Designing a nanobody against a Caldivirga sterol-binding domain protein

A tyrosine on a helix, with a ring to lean against and a hydroxyl to hydrogen bond with, was the landmark of this site on a sterol-binding domain protein from Caldivirga. Every structure and outcome here was computed, and none was tested at the bench.

The target: MDLRYLSMSTSNDPYALIEAKVKEAEKLLSNVKGVKVFQFKGNDYEPFYVMVNNGSLTINKGIHSNPTLTIQVSGDVLAKLLNGQMDPVQAYLSGLIRLSGDLMEAMTLVSLITH

The starting nanobody: QVQLQESGGGLEQPGGSLRLSCATSGVISSIGFVGWYRQAPGKQRELVATFFANGYTRYADFVEGRFTISRDNAKNTVYLQMNGLRPEDTAVYYCHALKFDNERNSSTQYWGQGTQVTVSS

Modelled complex:
Amino acid sequence: MDLRYLSMSTSNDPYALIEAKVKEAEKLLSNVKGVKVFQFKGNDYEPFYVMVNNGSLTINKGIHSNPTLTIQVSGDVLAKLLNGQMDPVQAYLSGLIRLSGDLMEAMTLVSLITH
Amino acid sequence: QVQLQESGGGLEQPGGSLRLSCATSGVISSIGFVGWYRQAPGKQRELVATFFANGYTRYADFVEGRFTISRDNAKNTVYLQMNGLRPEDTAVYYCHALKFDNERNSSTQYWGQGTQVTVSS
């Protein structure tokens, strides 16, 4: 990975945007017990997943073999959500976000990281 | 399956207050997300506030700290306390619930019939 691209495109790169938002929300995730795996997929970016291990998180490129949750969303929609330009509940109801696994937990995570 | 009934709307002066109630026909803590939307004449319906299952709340930017959403599990009721009312808050306010079914990987929306809020100018 070229670090120049990370610093130049943080507002539009789904991985970089998620990394910034999830790390900001780490305090809110500190009460999570055990291991959770949040898989992000879209047609226009390299898939990545966030692992939460007893409140500590890592962000990894690729597809996890057994995610707790999967969030399917395009890079454009994800950027709008993360920048506060789109309501996550409305995006879900419109079919712009597709979820699998524990749907309540998934929508709660999406809502936390999009504020 | 879930029925929602709003109440508490009415006519108020600018700067006044109203408390909207949304009674649910089921156990409210088992309903996923419960919230309030509003629709003014000729406008699209817009989100006002959401109460999440984990206790978090979210508000539209136009609320500007004036409204508070809350939940009473014993009464199966969600409230919207509306303070500092303005003429632009005039709208029909709708209660909305989003219930998830993890086994079917699906969700269902429920809407109330709405309650009118009118703020004089």

Numbering runs sequentially along each chain, without an antibody scheme. That tyrosine was target Y92, and the binder's CDR3 met it with L98, F100 and S107. Each variant was built on the best design so far, the template, and compared with it.

1. Changing L to Q at position 98 was predicted to make binding far worse. In CDR3, the leucine had rested against target Y92 and L93, while the variant could not be placed reliably. A polar amide was probably a poor partner for that greasy patch.

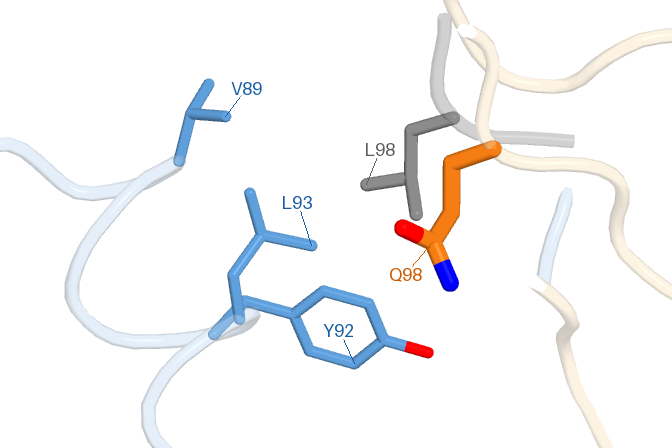
L to Q at position 98 beside target V89, Y92 and L93, with the old side chain gray, the new one orange and the target blue. The close-ups each come from a single predicted structure, whose polar contacts are dashed; some don't hold up in repeat predictions, and the text doesn't count them.

2. Our model suggested that S to E at position 107 severely hindered recognition. This CDR3 serine had touched target Y92 and hydrogen bonded to it. With glutamate, no dependable complex emerged, perhaps because a longer, charged side chain could not fit so near the ring.

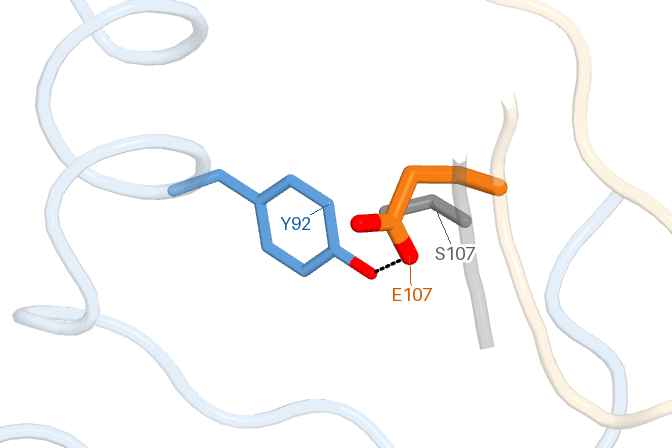
S to E at position 107, with target Y92.

3. With A to L at position 53, the binder was expected to bind about as well as before. This CDR2 residue traded contact with target M104 for M107, and binder R58 gained a hydrogen bond to the target's G84 backbone. Swapping one methionine for another apparently offered little, and the template stayed.

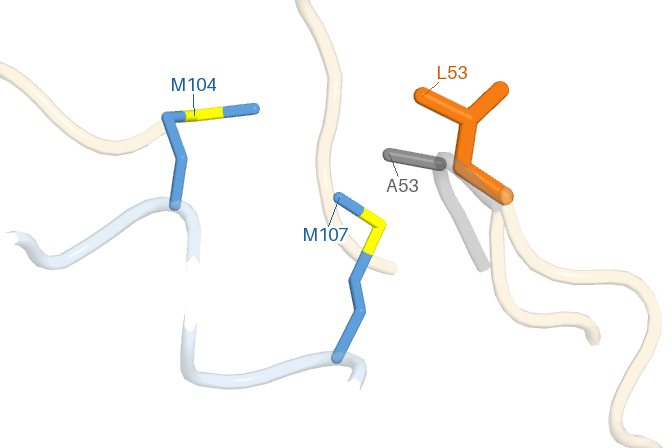
A to L at position 53, with target M104 and M107.

4. As far as predicted binding went, F to H at position 33 was beneficial. The CDR1 phenylalanine had touched target V89 and M107. Histidine kept only V89, while binder F52 picked up M107, so the smaller ring may have let its neighbor settle in. This became the template.

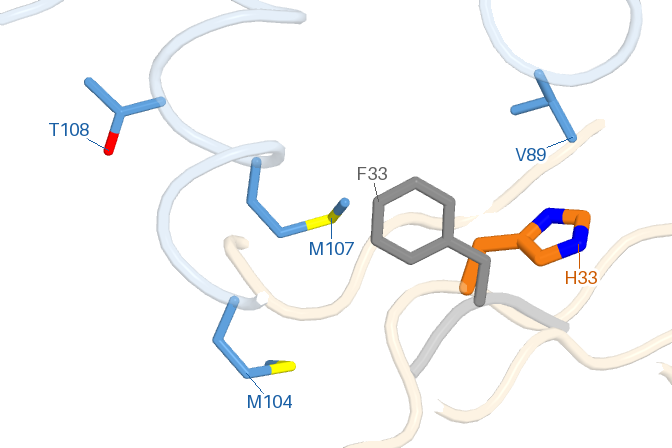
F to H at position 33, with target V89, M104, M107 and T108.

5. Against the new template, Q to E at position 109 came out worse in the prediction. Both CDR3 side chains lay against target L93, so the contacts did not explain the loss. A charge beside a leucine may have been harder to accommodate than a neutral amide.

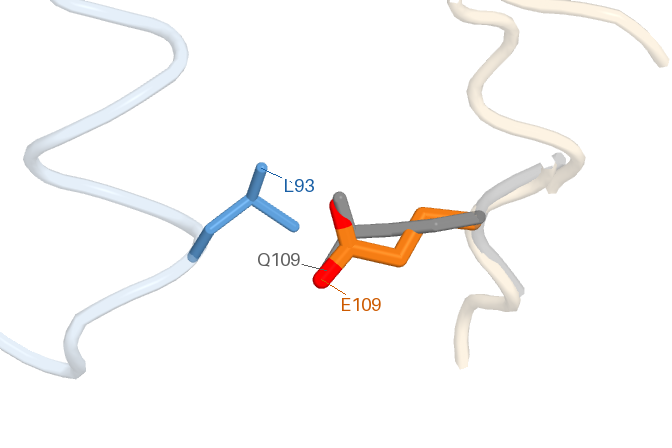
Q to E at position 109, with target L93.

6. The model suggested that S to G at position 107, with T to S at position 108, enhanced recognition. Glycine hydrogen bonded to target Y92 through its backbone, while position 108 had no lasting contact either way. Binder R58 lost its salt bridge to target D87 and its contact with P88. Glycine may have eased the loop's approach, but neither substitution was tested alone. Both were carried forward.

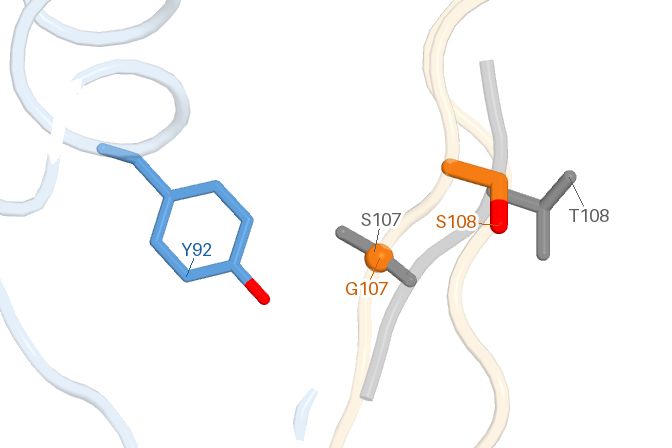
S to G at position 107 and T to S at position 108, with target Y92.

7. Pairing F to L at position 52 with G to N at position 107 gave much weaker predicted binding. In CDR2, F52 had covered target V89, M107 and V110, while G107 had bonded to target Y92. The variant found no convincing placement. Losing the broad ring or crowding the tyrosine could each have been responsible.

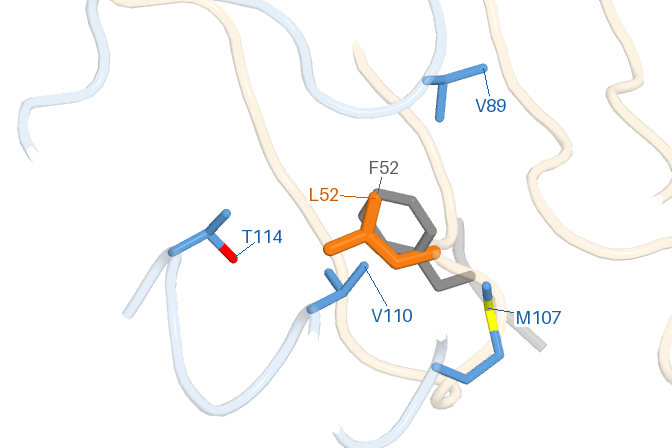
F to L at position 52, laid onto the template's pose, with target V89, M107, V110 and T114.

8. For modelled binding, R to L at position 58 plus S to V at position 106 was roughly neutral. The CDR2 arginine had only grazed the target. Leucine settled against target P88, and framework L47 reached target D87. In CDR3, position 106 still just brushed target Y92 and L103. Both positions seemed peripheral, and the template was unchanged.

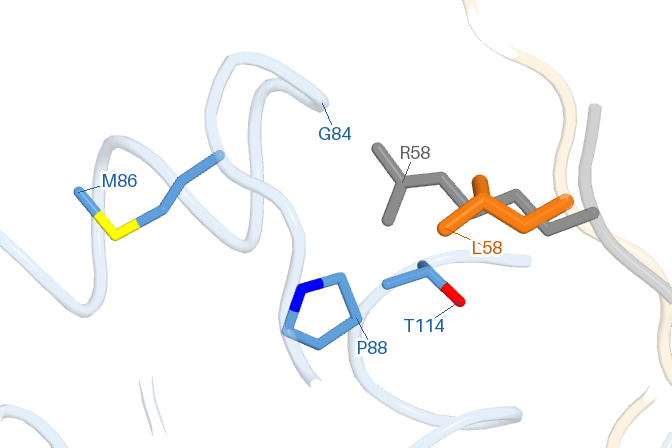
R to L at position 58, with target G84, M86, P88 and T114.

9. Next, S to D at position 30 was computed to bind worse than the template. Neither residue held a contact from this CDR1 position, but the interface shifted. Binder F52 and N54 let go of target M107, while binder L47, F52 and Y56 reached target D87, P88 and H115, respectively. The cost was presumably indirect.

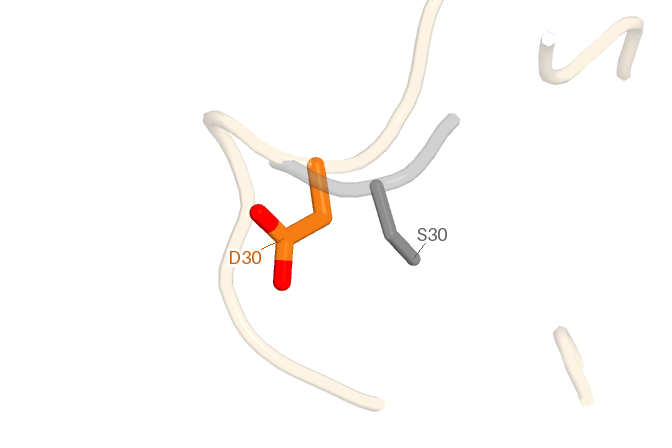
S to D at position 30, with no target residue near enough to draw.

10. Our model indicated that N to L at position 54 hindered recognition. The CDR2 asparagine had touched target M107 and hydrogen bonded to its backbone and to target S111. Leucine could make neither bond and kept no stable contact. Nearby residues found other partners, but these apparently did not replace the polar anchor.

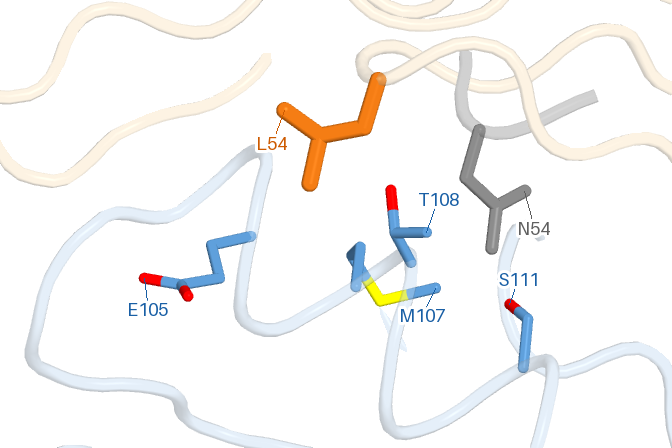
N to L at position 54, with target E105, M107, T108 and S111.

11. Combining G to S at position 32 with Y to R at position 56 left the binder predicted to bind far worse. G32 in CDR1 had skimmed target M104 and M107, and Y56 in CDR2 had skimmed target S111 and T114. No reliable complex formed, and such faint contacts did not explain why. The loop shape may have depended on glycine.

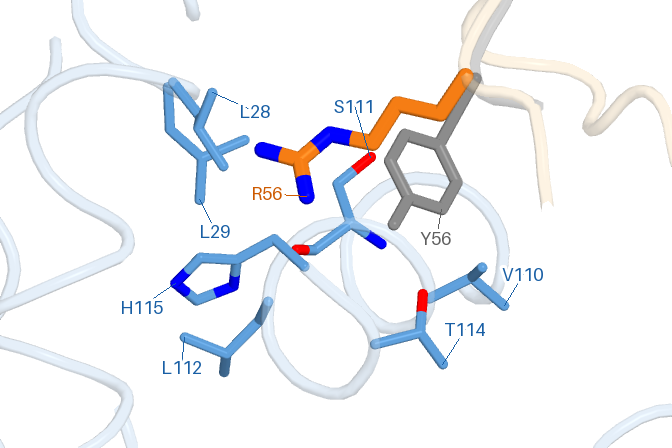
Y to R at position 56, laid onto the template's pose, with target residues including L28, S111, T114 and H115.

12. For predicted binding, G to S at position 107 with Q to E at position 109 was strongly detrimental. Serine again touched and hydrogen bonded to target Y92, and glutamate stayed against target L93, so the contacts gave little warning. The glutamate had already hurt in variant 5, and giving up glycine may have added to the cost.

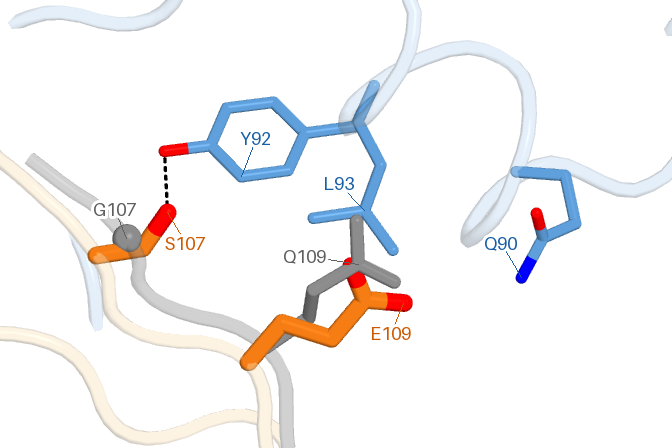
G to S at position 107 and Q to E at position 109, with target Q90, Y92 and L93.

13. Compared with the template, H to R at position 33 plus Y to F at position 56 was modelled as worse. Arginine touched target M107 as well as V89, and phenylalanine leaned on target S111. However, framework Y37 lost its hold on target Q90, and binder N54 lost its bond to S111. Those polar links may have outweighed the new packing, though neither substitution could be singled out.

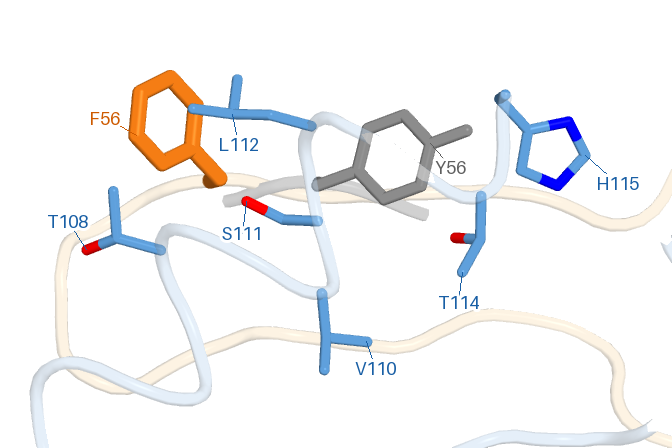
Y to F at position 56, with target residues including V110, S111, T114 and H115.

14. The model suggested that S to D at position 30, with H to F at position 33, improved recognition. Aspartate only grazed target M107, but phenylalanine spanned target V89, M107 and V110, where histidine had reached just V89. As in variant 9, binder F52 and N54 left M107. Because D30 alone had hurt, the phenylalanine evidently made the difference in this setting, perhaps by covering that methionine. Its earlier loss to histidine showed how much context mattered. The pair entered the template.

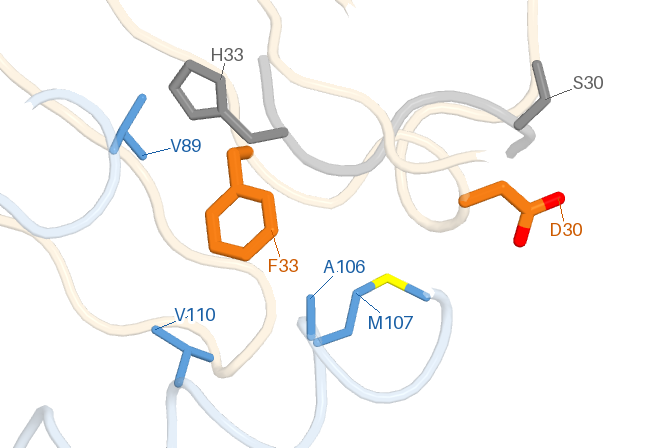
H to F at position 33 and S to D at position 30, with target V89, A106, M107 and V110.

15. With S to M at position 29 and N to W at position 102, binding was expected to be far poorer. S29 in CDR1 had hardly met target M107, whereas N102 in CDR3 had hydrogen bonded to target D102 and the L103 backbone. The variant had no trustworthy pose. A bulky tryptophan plausibly broke those bonds, though the methionine could have contributed.

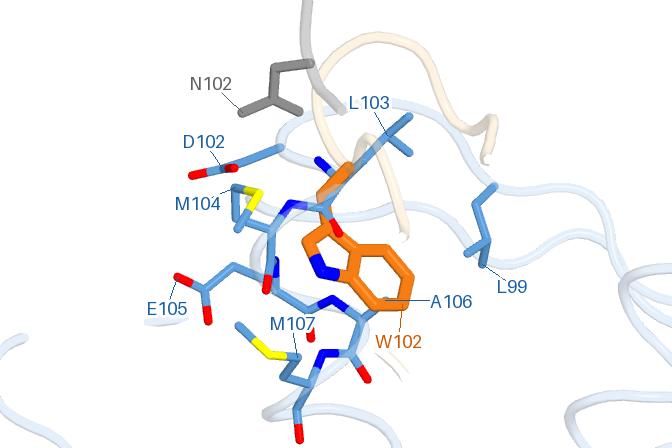
N to W at position 102, laid onto the template's pose, with target residues including D102, L103 and M104.

16. In terms of computed binding, N to T at position 54 with L to F at position 98 was very damaging. Binder N54 had bonded to target S111 and T114, and binder L98 had nestled against target V89 and Y92. The complex could no longer be placed with confidence. Threonine may have been too short, phenylalanine too bulky, or both.

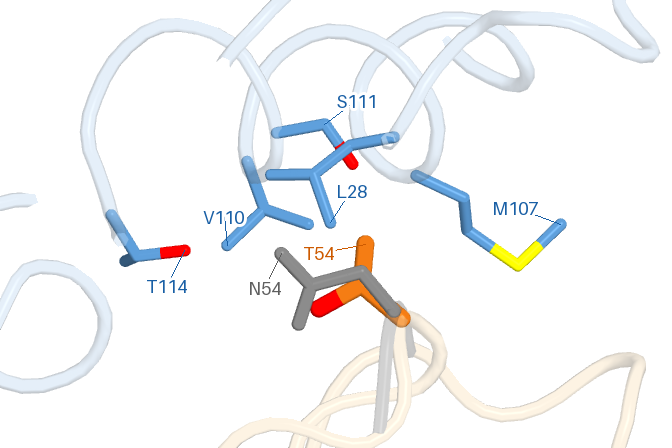
N to T at position 54, laid onto the template's pose, with target L28, M107, V110, S111 and T114.

17. Changing F to Y at position 52 came out better than the template in predicted binding. The ring kept target P88, V110 and T114, added V89, and gained a hydrogen bond to target D87. Binder R58 also bonded to the target's G84 backbone and replaced binder L47 against D87. A hydroxyl probably suited this border between hydrophobic surface and an acidic loop. The tyrosine was kept.

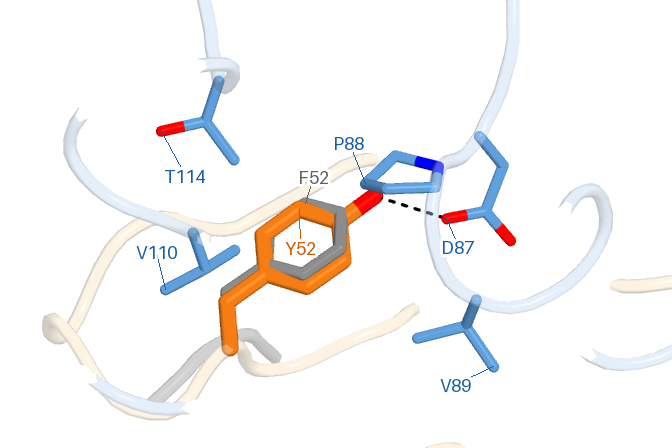
F to Y at position 52, with target D87, P88, V89, V110 and T114.

18. Our model suggested that L to F at position 98, with N to Q at position 105, greatly impaired recognition. Phenylalanine added target L93 to V89 and Y92, and the CDR3 glutamine bonded to the target's G101 backbone. Yet binder Y52 lost target V89, and binder N54 lost target V110. The larger ring may have nudged CDR2 away, although it was never tested alone.

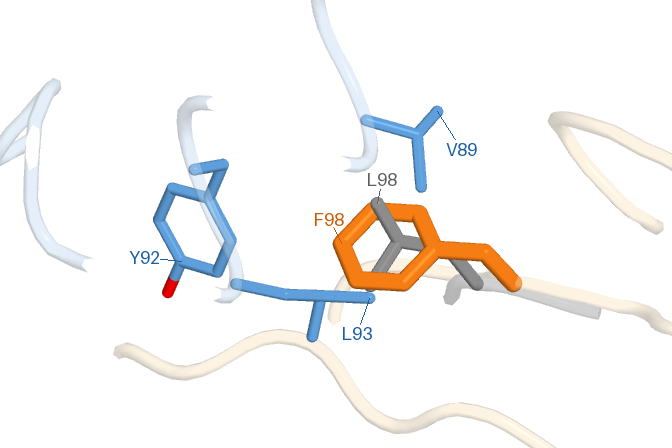
L to F at position 98, with target V89, Y92 and L93.

19. Making F to L at position 100 and G to I at position 107 weakened predicted binding. Binder F100 had sat among target Y92, L99, L103 and A106, whereas leucine touched M104 and M107. Isoleucine rested on target Y92 and L103 without glycine's hydrogen bond. Binder L98 also lost Y92, and binder Y37 lost its bond to target Q90. Together, the substitutions seemed to unsettle the fit around the tyrosine.

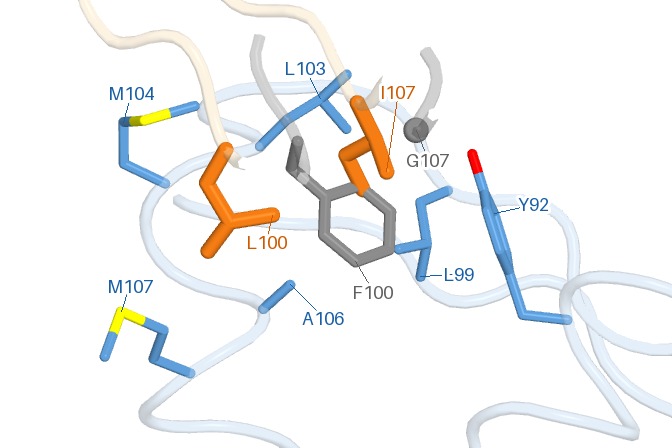
F to L at position 100 and G to I at position 107, with target Y92, L99, L103, M104, A106 and M107.

Variant 17 was the best overall, with a confidently modelled interface and far better predicted binding than the start. It carried four substitutions: S to D at position 30, F to Y at 52, S to G at 107 and T to S at 108.

Its sequence: QVQLQESGGGLEQPGGSLRLSCATSGVISDIGFVGWYRQAPGKQRELVATFYANGYTRYADFVEGRFTISRDNAKNTVYLQMNGLRPEDTAVYYCHALKFDNERNSGSQYWGQGTQVTVSS

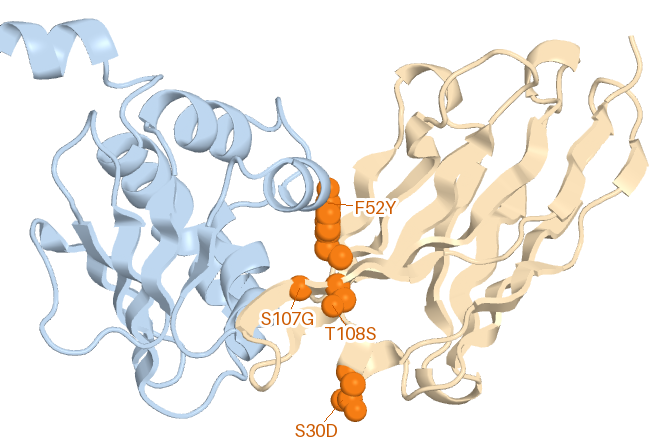
The final complex, with the target pale blue, the binder pale orange and side chains that differ from the start as orange spheres.

The predictions favored a close hydrophobic fit around target Y92, supplied by binder L98 and F100, with glycine at 107 offering a backbone hydrogen bond. They also favored rings over target V89 and V110: tyrosine at binder position 52, which reached target D87, and phenylalanine at 33, at least alongside D30. Neutral polar groups held the edges, with binder N54 at target S111 and T114, binder N102 at target D102 and L103, and binder Y37 at target Q90.

They disfavored glutamine at binder position 98, glutamate at 107 or 109, and leucine at 54. On the weaker evidence of paired substitutions, they also argued against extra bulk at 98, 102 and 107, and against giving up the rings at 52 and 100.